Minibinder variants against a Spiruromorpha RGS domain-containing protein

The target was an RGS domain-containing protein from Spiruromorpha.

Target sequence: MRNIHAEENLRFWESIIEFKQTKNKSPAMLNMGRNIQKQYLVEGAHNEVIYFCHSGVRQLIEKRINEKDVDSTLFDEAVKHVEQVLRNDPYVRFLQSTEYNDLLAKLK

Starting binder: SLEELIQELRDAEREASQRLIDIYKRTGLMDAAEEAAKAGASTLAEVVDAVLEKASDKNKLEIYMEIYRSMGKIERLVARILKRLNQ

Modelled complex:
């Protein structure tokens, strides 16, 4: 199974949960937000999360970070997109797939 | 042998289902899972979908992490079984 895409989405989401545990609007939260952006949201990043690279979500996060307008909601819209990707991801589809269900039918 | 692969697949599915049920119990989502089953959800995916609609972001992440942890083994077992059936 190709895990690179799903793994990066899960790591991104996990980092955001940790980010939300930081003191709201603190300098530490700003630094964590910058690190998450650099690691996951910059085009060409090693761990780039792909599916919203052309949406306004990436640009809004960048603008807010540049203006130091950072609070616990910074990545909320990005998380919604990640969940949609994960929900429609191959594992859920595999359990519903004709390949899997045909195999179960053949094996009784 | 094919029989061993079939048993490994059944065991992997049972283990994945039990781990998800354990998550539902720890996170207070078992009522949502039972509600989905009563409404006609019959597959693991259908129950998971219903549970995710009620889960917090932290609980959703835990559920998705378990799904992806188990998927590679199940897919590999299915592929090996299908290869044996085509010999």
């Amino acid at each position: 199974m190709r895990n690179i895409h799903a793994e990066e989405n899960l790591r991104f989401w996990e980092s955001i949960i940790e980010f939300k545990q930081t003191k709201n609007k603190s300098p530490a939260m700003l630094n964590m937000g910058r690190n998450i952006q650099k690691q996951y949201l910059v085009e060409g990043a090693h761990n780039e999360v792909i599916y919203f690279c052309h949406s306004g979500v990436r640009q809004l996060i960048e603008k807010r970070i540049n203006e130091k307008d950072v609070d616990s909601t910074l990545f909320d819209e990005a998380v919604k997109h990640v969940e949609q990707v994960l929900r429609n991801d191959p594992y859920v589809r595999f359990l519903q797939s004709t390949e899997y269900n045909d195999l179960l039918a053949k094996l009784k | 042998s094919l029989e061993e692969l079939i048993q490994e697949l059944r065991d992997a599915e049972r283990e994945a289902s039990q781990r998800l049920i354990d998550i539902y119990k720890r996170t207070g989502l078992m009522d949502a899972a039972e509600e989905a089953a009563k409404a006609g959800a019959s597959t693991l995916a259908e129950v998971v979908d219903a549970v995710l609609e009620k889960a917090s972001d932290k609980n959703k992440l835990e559920i998705y992490m378990e799904i992806y942890r188990s998927m590679g083994k199940i897919e590999r077992l299915v592929a090996r079984i299908l290869k044996r059936l085509n010999q």

All structures were computed, and every binding outcome is a prediction from a modeled interface rather than a measurement.

Variant 1. L52Y in helix 3 and V78L in helix 4 were made on the starting binder, which had no reliable pose and so no assignable contacts. Predicted binding was reduced. The variant could not be placed confidently either, leaving the loss unexplained.

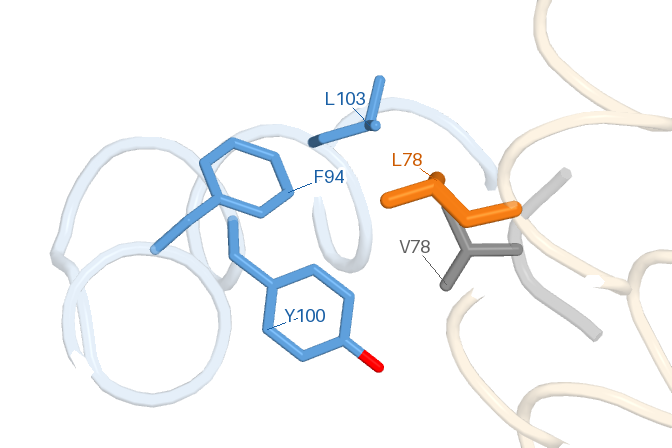
V78L with target Phe94, Tyr100 and Leu103, showing the old side chain in gray, the new one in orange and target residues in blue. Each close-up shows one of several predicted models, with close polar atoms joined by dashes; the text counts only contacts that most of the models share.

Variant 2. L52D put a charge in helix 3, and L61I put a beta-branched side chain in helix 4. The pair was predicted to weaken binding, and the pose remained uncertain.

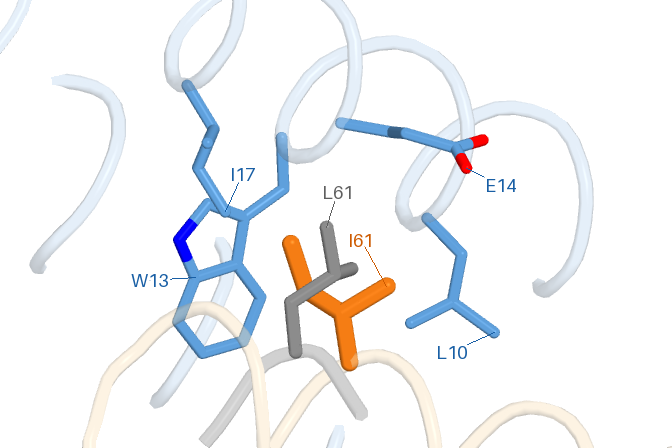
L61I with target Leu10, Trp13, Glu14 and Ile17.

Variant 3. E13W in helix 1 and K60L in helix 4 exchanged charged residues for hydrophobic ones. This design was inferior to the start by the score and did not settle on a site.

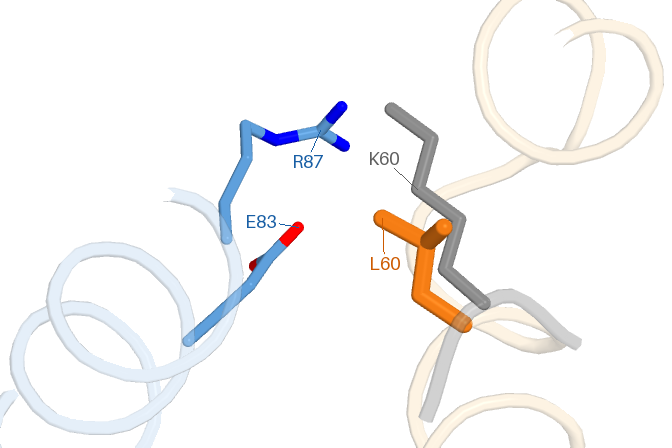
K60L with target Glu83 and Arg87, the old binder overlaid on the new pose.

Variant 4. L9Y in helix 1 and E53R in helix 3 were combined with Y64R and M71L in helix 4. A predicted loss followed, with no dependable contacts to interpret.

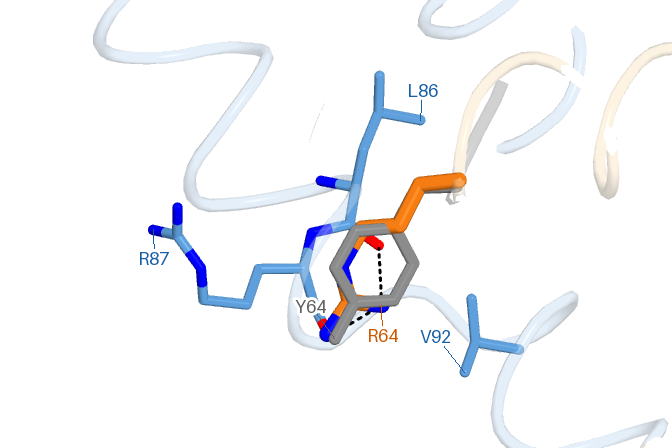
Y64R with target Leu86, Arg87 and Val92, the old binder overlaid on the new pose.

Variant 5. R10M in helix 1 accompanied K60Y, Y68R and E75I in helix 4. The variant was predicted to bind more weakly than the start. Its placement was unresolved.

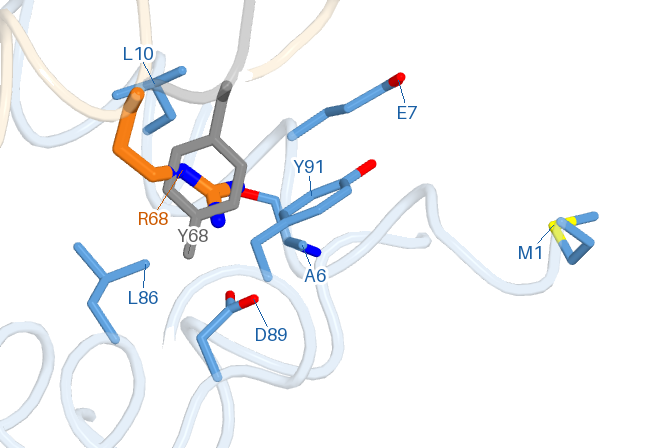
Y68R with target residues including Glu7, Leu10, Asp89 and Tyr91.

Variant 6. K60A and Y68K moved a lysine about two turns along helix 4. Predicted binding was reduced, again without a trustworthy pose, and the start remained the incumbent.

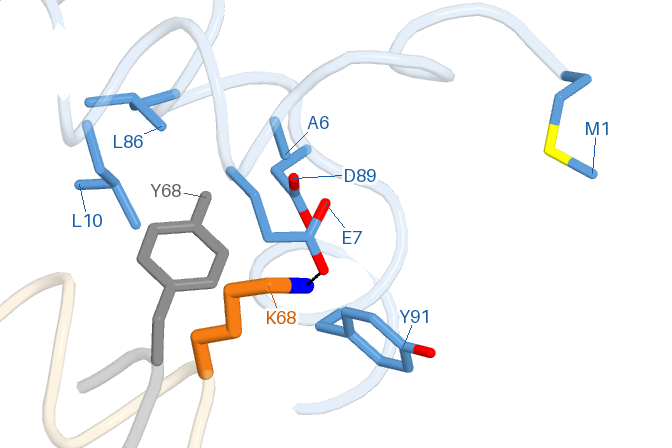
Y68K with target residues including Ala6, Glu7, Asp89 and Tyr91.

Variant 7. D57L, K58A, M71G and E75M removed charges and a methionine from helix 4, whose contacts were still undefined. The predicted gain was large, and this became the incumbent. In the pose that emerged, binder Leu57 lay against target Trp13, Ile17 and Lys20, with a backbone hydrogen bond to Trp13, while binder Met75 rested on target Tyr91 and Phe94. Binder Ala58 grazed target Ile17, and binder Gly71 just reached target Leu95. Leucine and methionine probably suited these largely nonpolar patches better than the acids had, though no mutation was isolated.

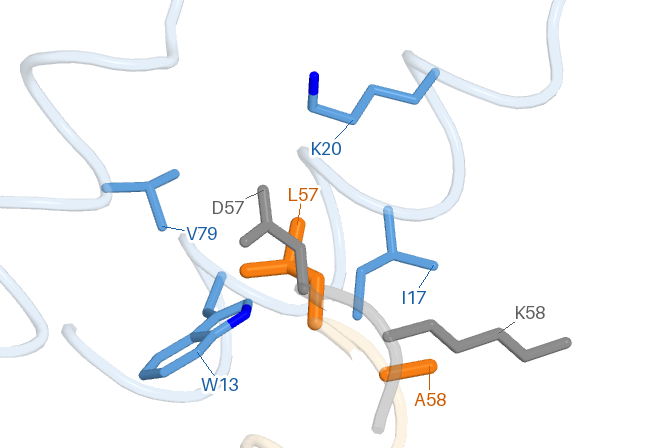
D57L and K58A with target Trp13, Ile17, Lys20 and Val79.

Variant 8. I67L and V78A altered helix 4, where the isoleucine had brushed target Val92 and Leu95, and the valine had contacted target Phe94, Tyr100 and Leu103. Predicted binding improved, and both mutations were carried forward. Binder Leu67 sat against target Val92, while Ala78 retained only target Phe94. Binder Ile74 and Leu82 gained target Phe94 and Leu103, respectively, although binder Leu9 lost target Leu104. The smaller alanine may have let the helix settle closer, or the leucine may have fitted better.

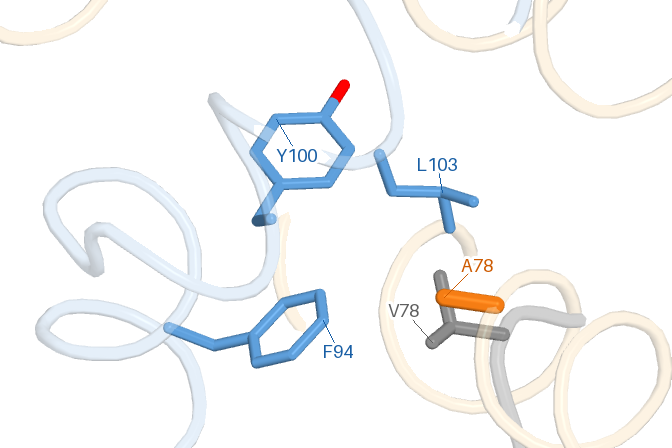
V78A with target Phe94, Tyr100 and Leu103.

Variant 9. L57M replaced the leucine lying among target Trp13, Ile17, Lys20 and Val79, and G71N replaced the glycine skimming target Tyr91 and Leu95. The variant was inferior to the incumbent by the score. The methionine kept the same partners, with a backbone hydrogen bond to target Trp13, and the asparagine only grazed target Leu95. Binder Arg10 lost its hydrogen bond to target Leu107, and binder Tyr68 lost target Asp89, suggesting that the binder had shifted.

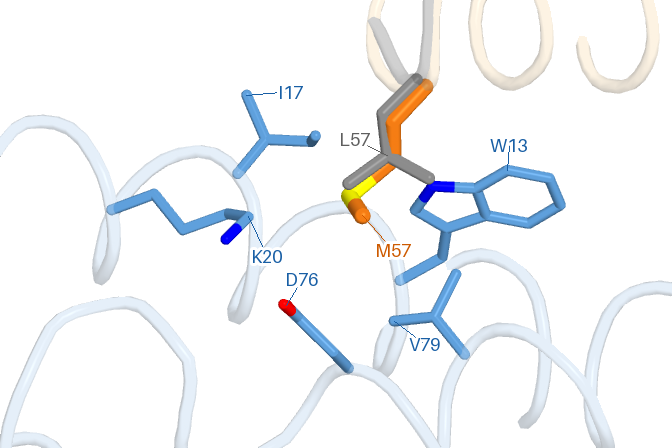
L57M with target Trp13, Ile17, Lys20, Asp76 and Val79.

Variant 10. I6L changed a helix 1 contact with target Leu107, while G71T, G72H and R76W changed helix 4 residues that all lightly touched target Tyr91. Predicted binding was greatly reduced. The leucine kept its partner, the threonine pressed on target Tyr91 and Leu95, the histidine remained marginal, and the tryptophan found no lasting contact. Despite gains elsewhere, binder Leu67 lost target Val92, and binder Tyr68 lost packing with target Glu7 and Tyr91. Bulk in place of the glycines may have displaced the helix.

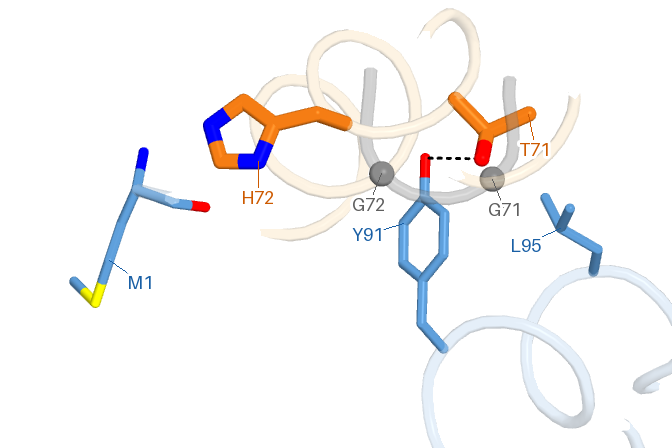
G71T and G72H with target Met1, Tyr91 and Leu95.

Variant 11. R10K replaced an arginine hydrogen-bonded to the backbone of target Leu107, and L61R replaced a leucine against target Leu10, Trp13 and Glu14. Predicted binding was essentially unchanged, so the incumbent stayed. The lysine preserved the hydrogen bond. Binder Arg61 kept the leucine's partners and added contact with target Ile17, a salt bridge to target Glu14 and a hydrogen bond to the backbone of target Leu10. The cost of partly burying a charge may have offset these additions.

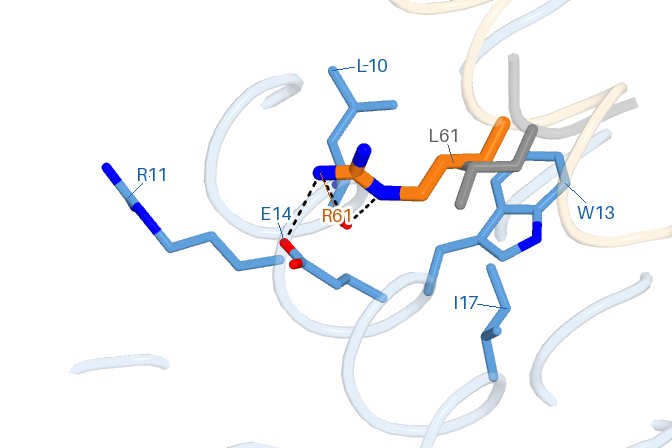
L61R with target Leu10, Arg11, Trp13, Glu14 and Ile17.

Variant 12. E13F changed a glutamate touching target Leu104, and M75R changed the methionine on target Tyr91 and Phe94. The design was predicted to bind much more weakly. The phenylalanine met target Tyr100 instead, while the arginine kept the aromatic partners and hydrogen-bonded to the backbone of target Pro90. A charge probably suited this patch less well than methionine, though E13F could have shared responsibility.

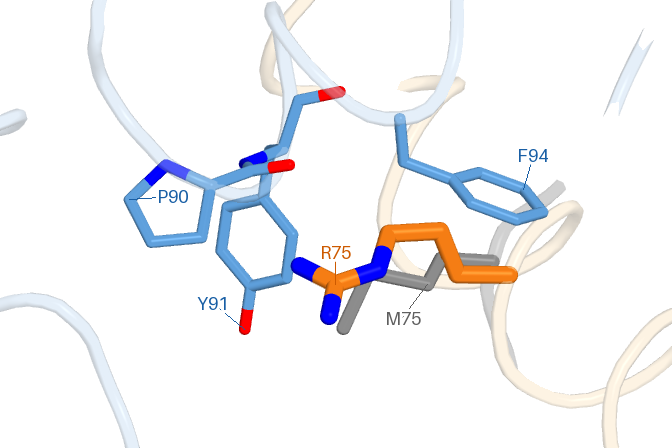
M75R with target Pro90, Tyr91 and Phe94.

Variant 13. N59D, L67I, G71A and M75K all fell in helix 4. The asparagine had no stable partner, the leucine met target Val92, the glycine grazed target Tyr91 and Leu95, and the methionine covered target Tyr91 and Phe94. The result was a predicted loss. The aspartate stayed unengaged, the isoleucine made only glancing contacts, the alanine packed where glycine had grazed, and the lysine lay on the aromatics. Binder Ile74 lost target Phe94. Looser packing and a charge on the rings were both plausible causes.

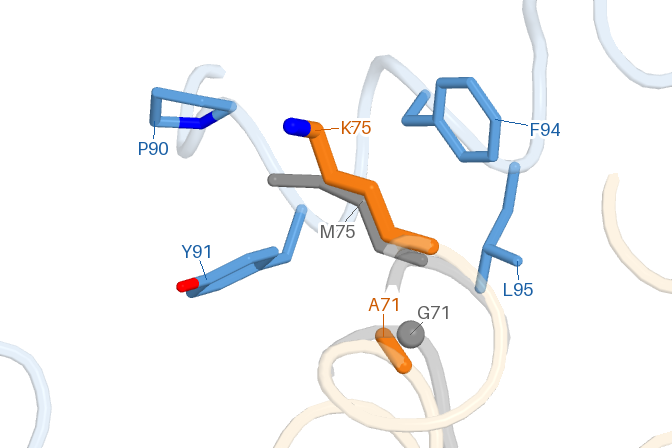
M75K and G71A with target Pro90, Tyr91, Phe94 and Leu95.

Variant 14. I6T altered the contact with target Leu107, while L67I, G71M and M75E altered the residues facing target Tyr91, Val92, Phe94 and Leu95. Together they were predicted to weaken binding. The threonine and glutamate kept their predecessors' partners, and binder Met71 pressed on target Tyr91 and Leu95. Binder Ile67 again made little contact, and binder Ile74 lost target Phe94 and Leu95. Charges of either sign at binder position 75 had now accompanied losses, suggesting a preference for a nonpolar side chain.

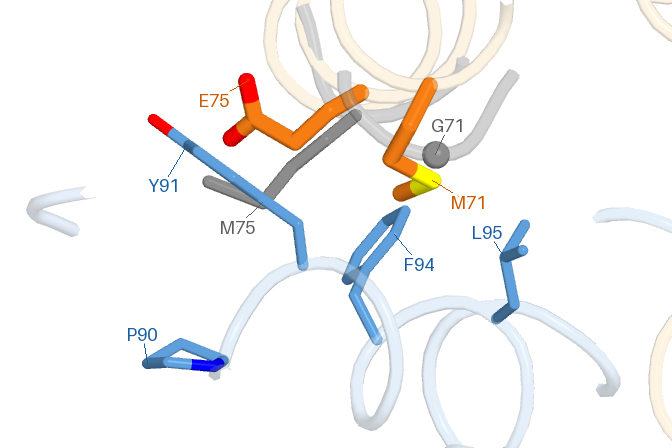
M75E and G71M with target Pro90, Tyr91, Phe94 and Leu95.

Variant 15. L61F enlarged the residue against target Leu10, Trp13 and Glu14, and I74M replaced a helix 4 isoleucine spanning target Phe94, Leu95 and Tyr100. This variant was far inferior by the score. The phenylalanine added target Ile17, but the methionine retained only target Leu95, and binder Leu67 lost target Val92. The lost aromatic packing offered a likely reason, although the larger ring might also have disturbed the fit.

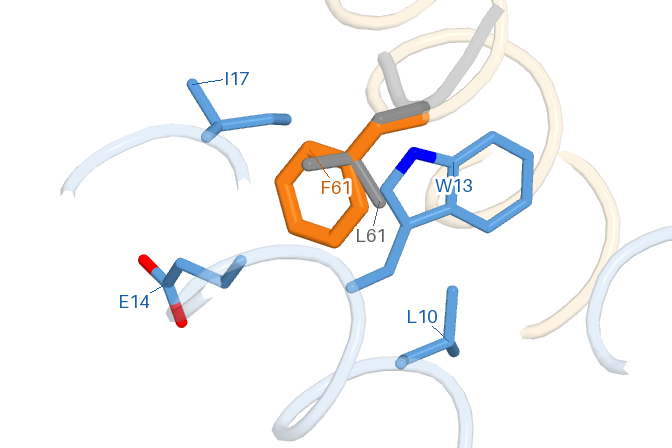
L61F with target Leu10, Trp13, Glu14 and Ile17.

Variant 16. I6V shortened the residue on target Leu107, and Y68K replaced a tyrosine contacting target Ala6, Glu7, Leu10, Asp89 and Tyr91, with a hydrogen bond to Glu7. Predicted binding stayed about level, and neither mutation was kept. The valine held its contact, while the lysine engaged only target Asp89, forming a salt bridge that may have compensated for the missing ring.

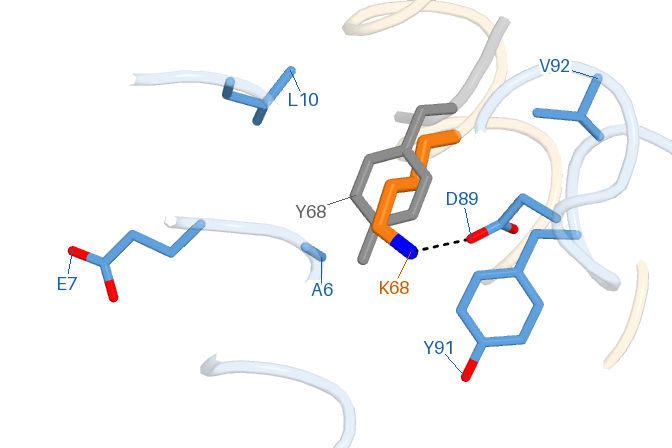
Y68K with target Ala6, Glu7, Leu10, Asp89, Tyr91 and Val92.

Variant 17. E8R changed a helix 1 glutamate with no persistent target contact, and M65R changed a helix 4 methionine resting on target Leu10. The variant was predicted to bind more tightly and became the incumbent. Binder Arg65 traded that packing for a salt bridge with target Glu14, Arg8 stayed unengaged, and binder Tyr68 lost packing with target Glu7. The salt bridge was the likelier cause, though E8R could have helped through overall charge.

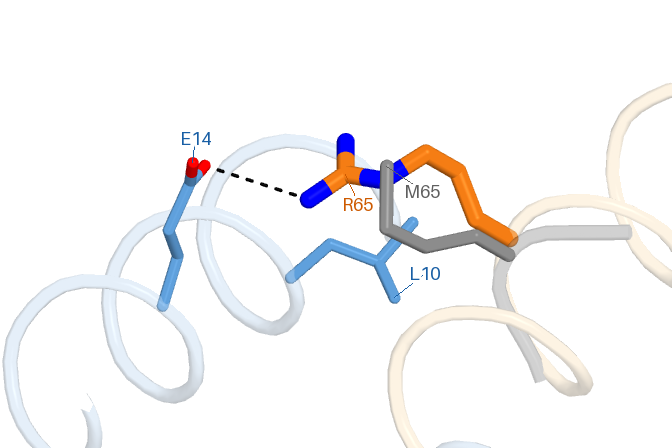
M65R with target Leu10 and Glu14.

Variant 18. I6N, L61N, G71S and R76Q introduced neutral polar side chains. The isoleucine had contacted target Leu107, and the leucine target Leu10, Trp13, Glu14 and Ile17, while the glycine and arginine both brushed target Tyr91. Predicted binding was reduced. Binder Asn61 hydrogen-bonded to the backbone of target Leu10 but packed only against target Trp13 and Ile17. Binder Asn6 kept its partner, Gln76 had none, and Ser71 met target Tyr91 and Leu95. Thinner hydrophobic packing was a plausible cause, since binder Ile74 also lost target Phe94.

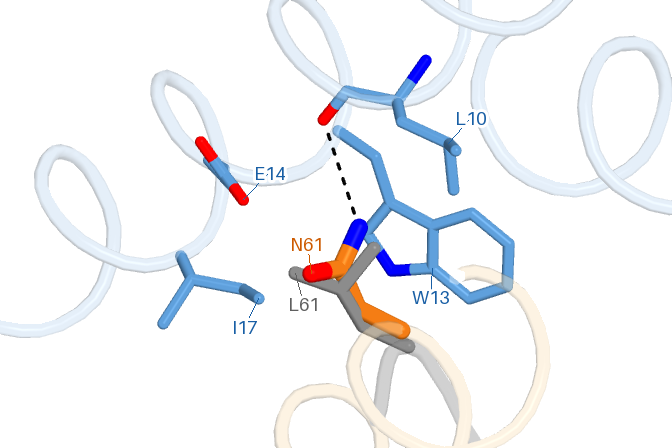
L61N with target Leu10, Trp13, Glu14 and Ile17.

Variant 19. E46A removed a helix 3 glutamate with no regular target partner, and Y68F removed the hydroxyl from the tyrosine against target Ala6, Asp89 and Tyr91. A predicted loss resulted. The phenylalanine kept those partners and added target Leu10, but binder Leu57 lost target Val79 and binder Ile74 lost target Phe94. A polar tip, as on tyrosine or lysine, may be preferable near target Asp89, though an indirect effect of E46A could not be excluded.

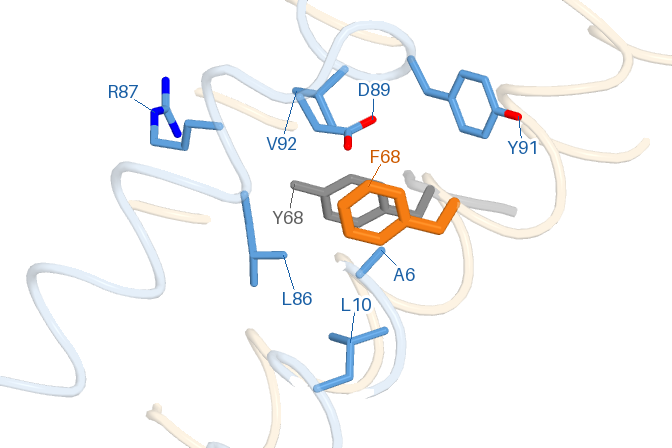
Y68F with target residues including Ala6, Leu10, Asp89 and Tyr91.

The best design overall was variant 17, carrying E8R, D57L, K58A, M65R, I67L, M71G, E75M and V78A. It had a confidently modeled interface and was predicted to bind far more tightly than the start.

Final binder: SLEELIQRLRDAEREASQRLIDIYKRTGLMDAAEEAAKAGASTLAEVVDAVLEKASLANKLEIYRELYRSGGKIMRLAARILKRLNQ

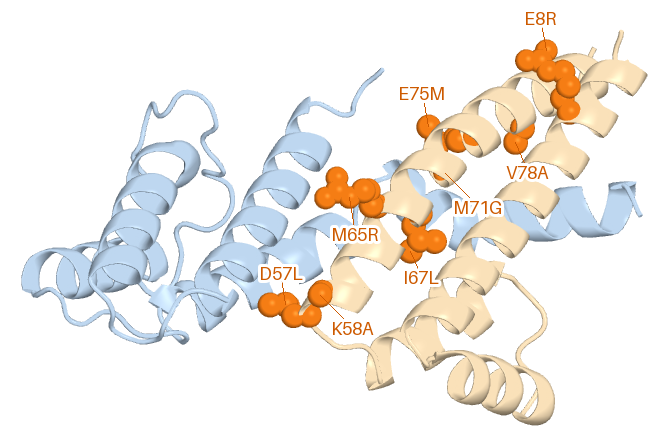
The final complex, with the target in pale blue, the binder in pale orange and side chains that differ from the start as orange spheres.

The predictions favored an interface carried by binder helix 4, with nonpolar side chains on two target patches. Binder Leu57, Ala58 and Leu61 covered the patch around target Trp13 and Ile17. Binder Leu67, Ile74, Met75 and a small Ala78 covered the patch formed by target Tyr91, Val92, Phe94, Leu95 and Tyr100. Contact between binder Ile74 and target Phe94 appeared with a predicted gain and vanished in several losses.

Around these patches, the favored design matched polar partners: binder Arg65 with target Glu14, binder Lys60 and Tyr64 with target Glu83, and binder Asp49 with target Arg87 and Gln96. Of these positions, only 65 was varied after a pose emerged. Binder position 68 accepted tyrosine or lysine beside target Asp89, and position 61 tolerated arginine. In helix 1, binder Ile6 and Arg10 met target Leu107 and tolerated valine and lysine, respectively.

The predictions disfavored designs with a charge at binder position 75, isoleucine at 67, methionine at 74, phenylalanine or asparagine at 61, or any tested replacement of Gly71. Because mutations always came in groups, these preferences remain inferences. Overall, the models favored preserving close nonpolar packing along the helix over adding bulk or hydrogen bonds at its expense.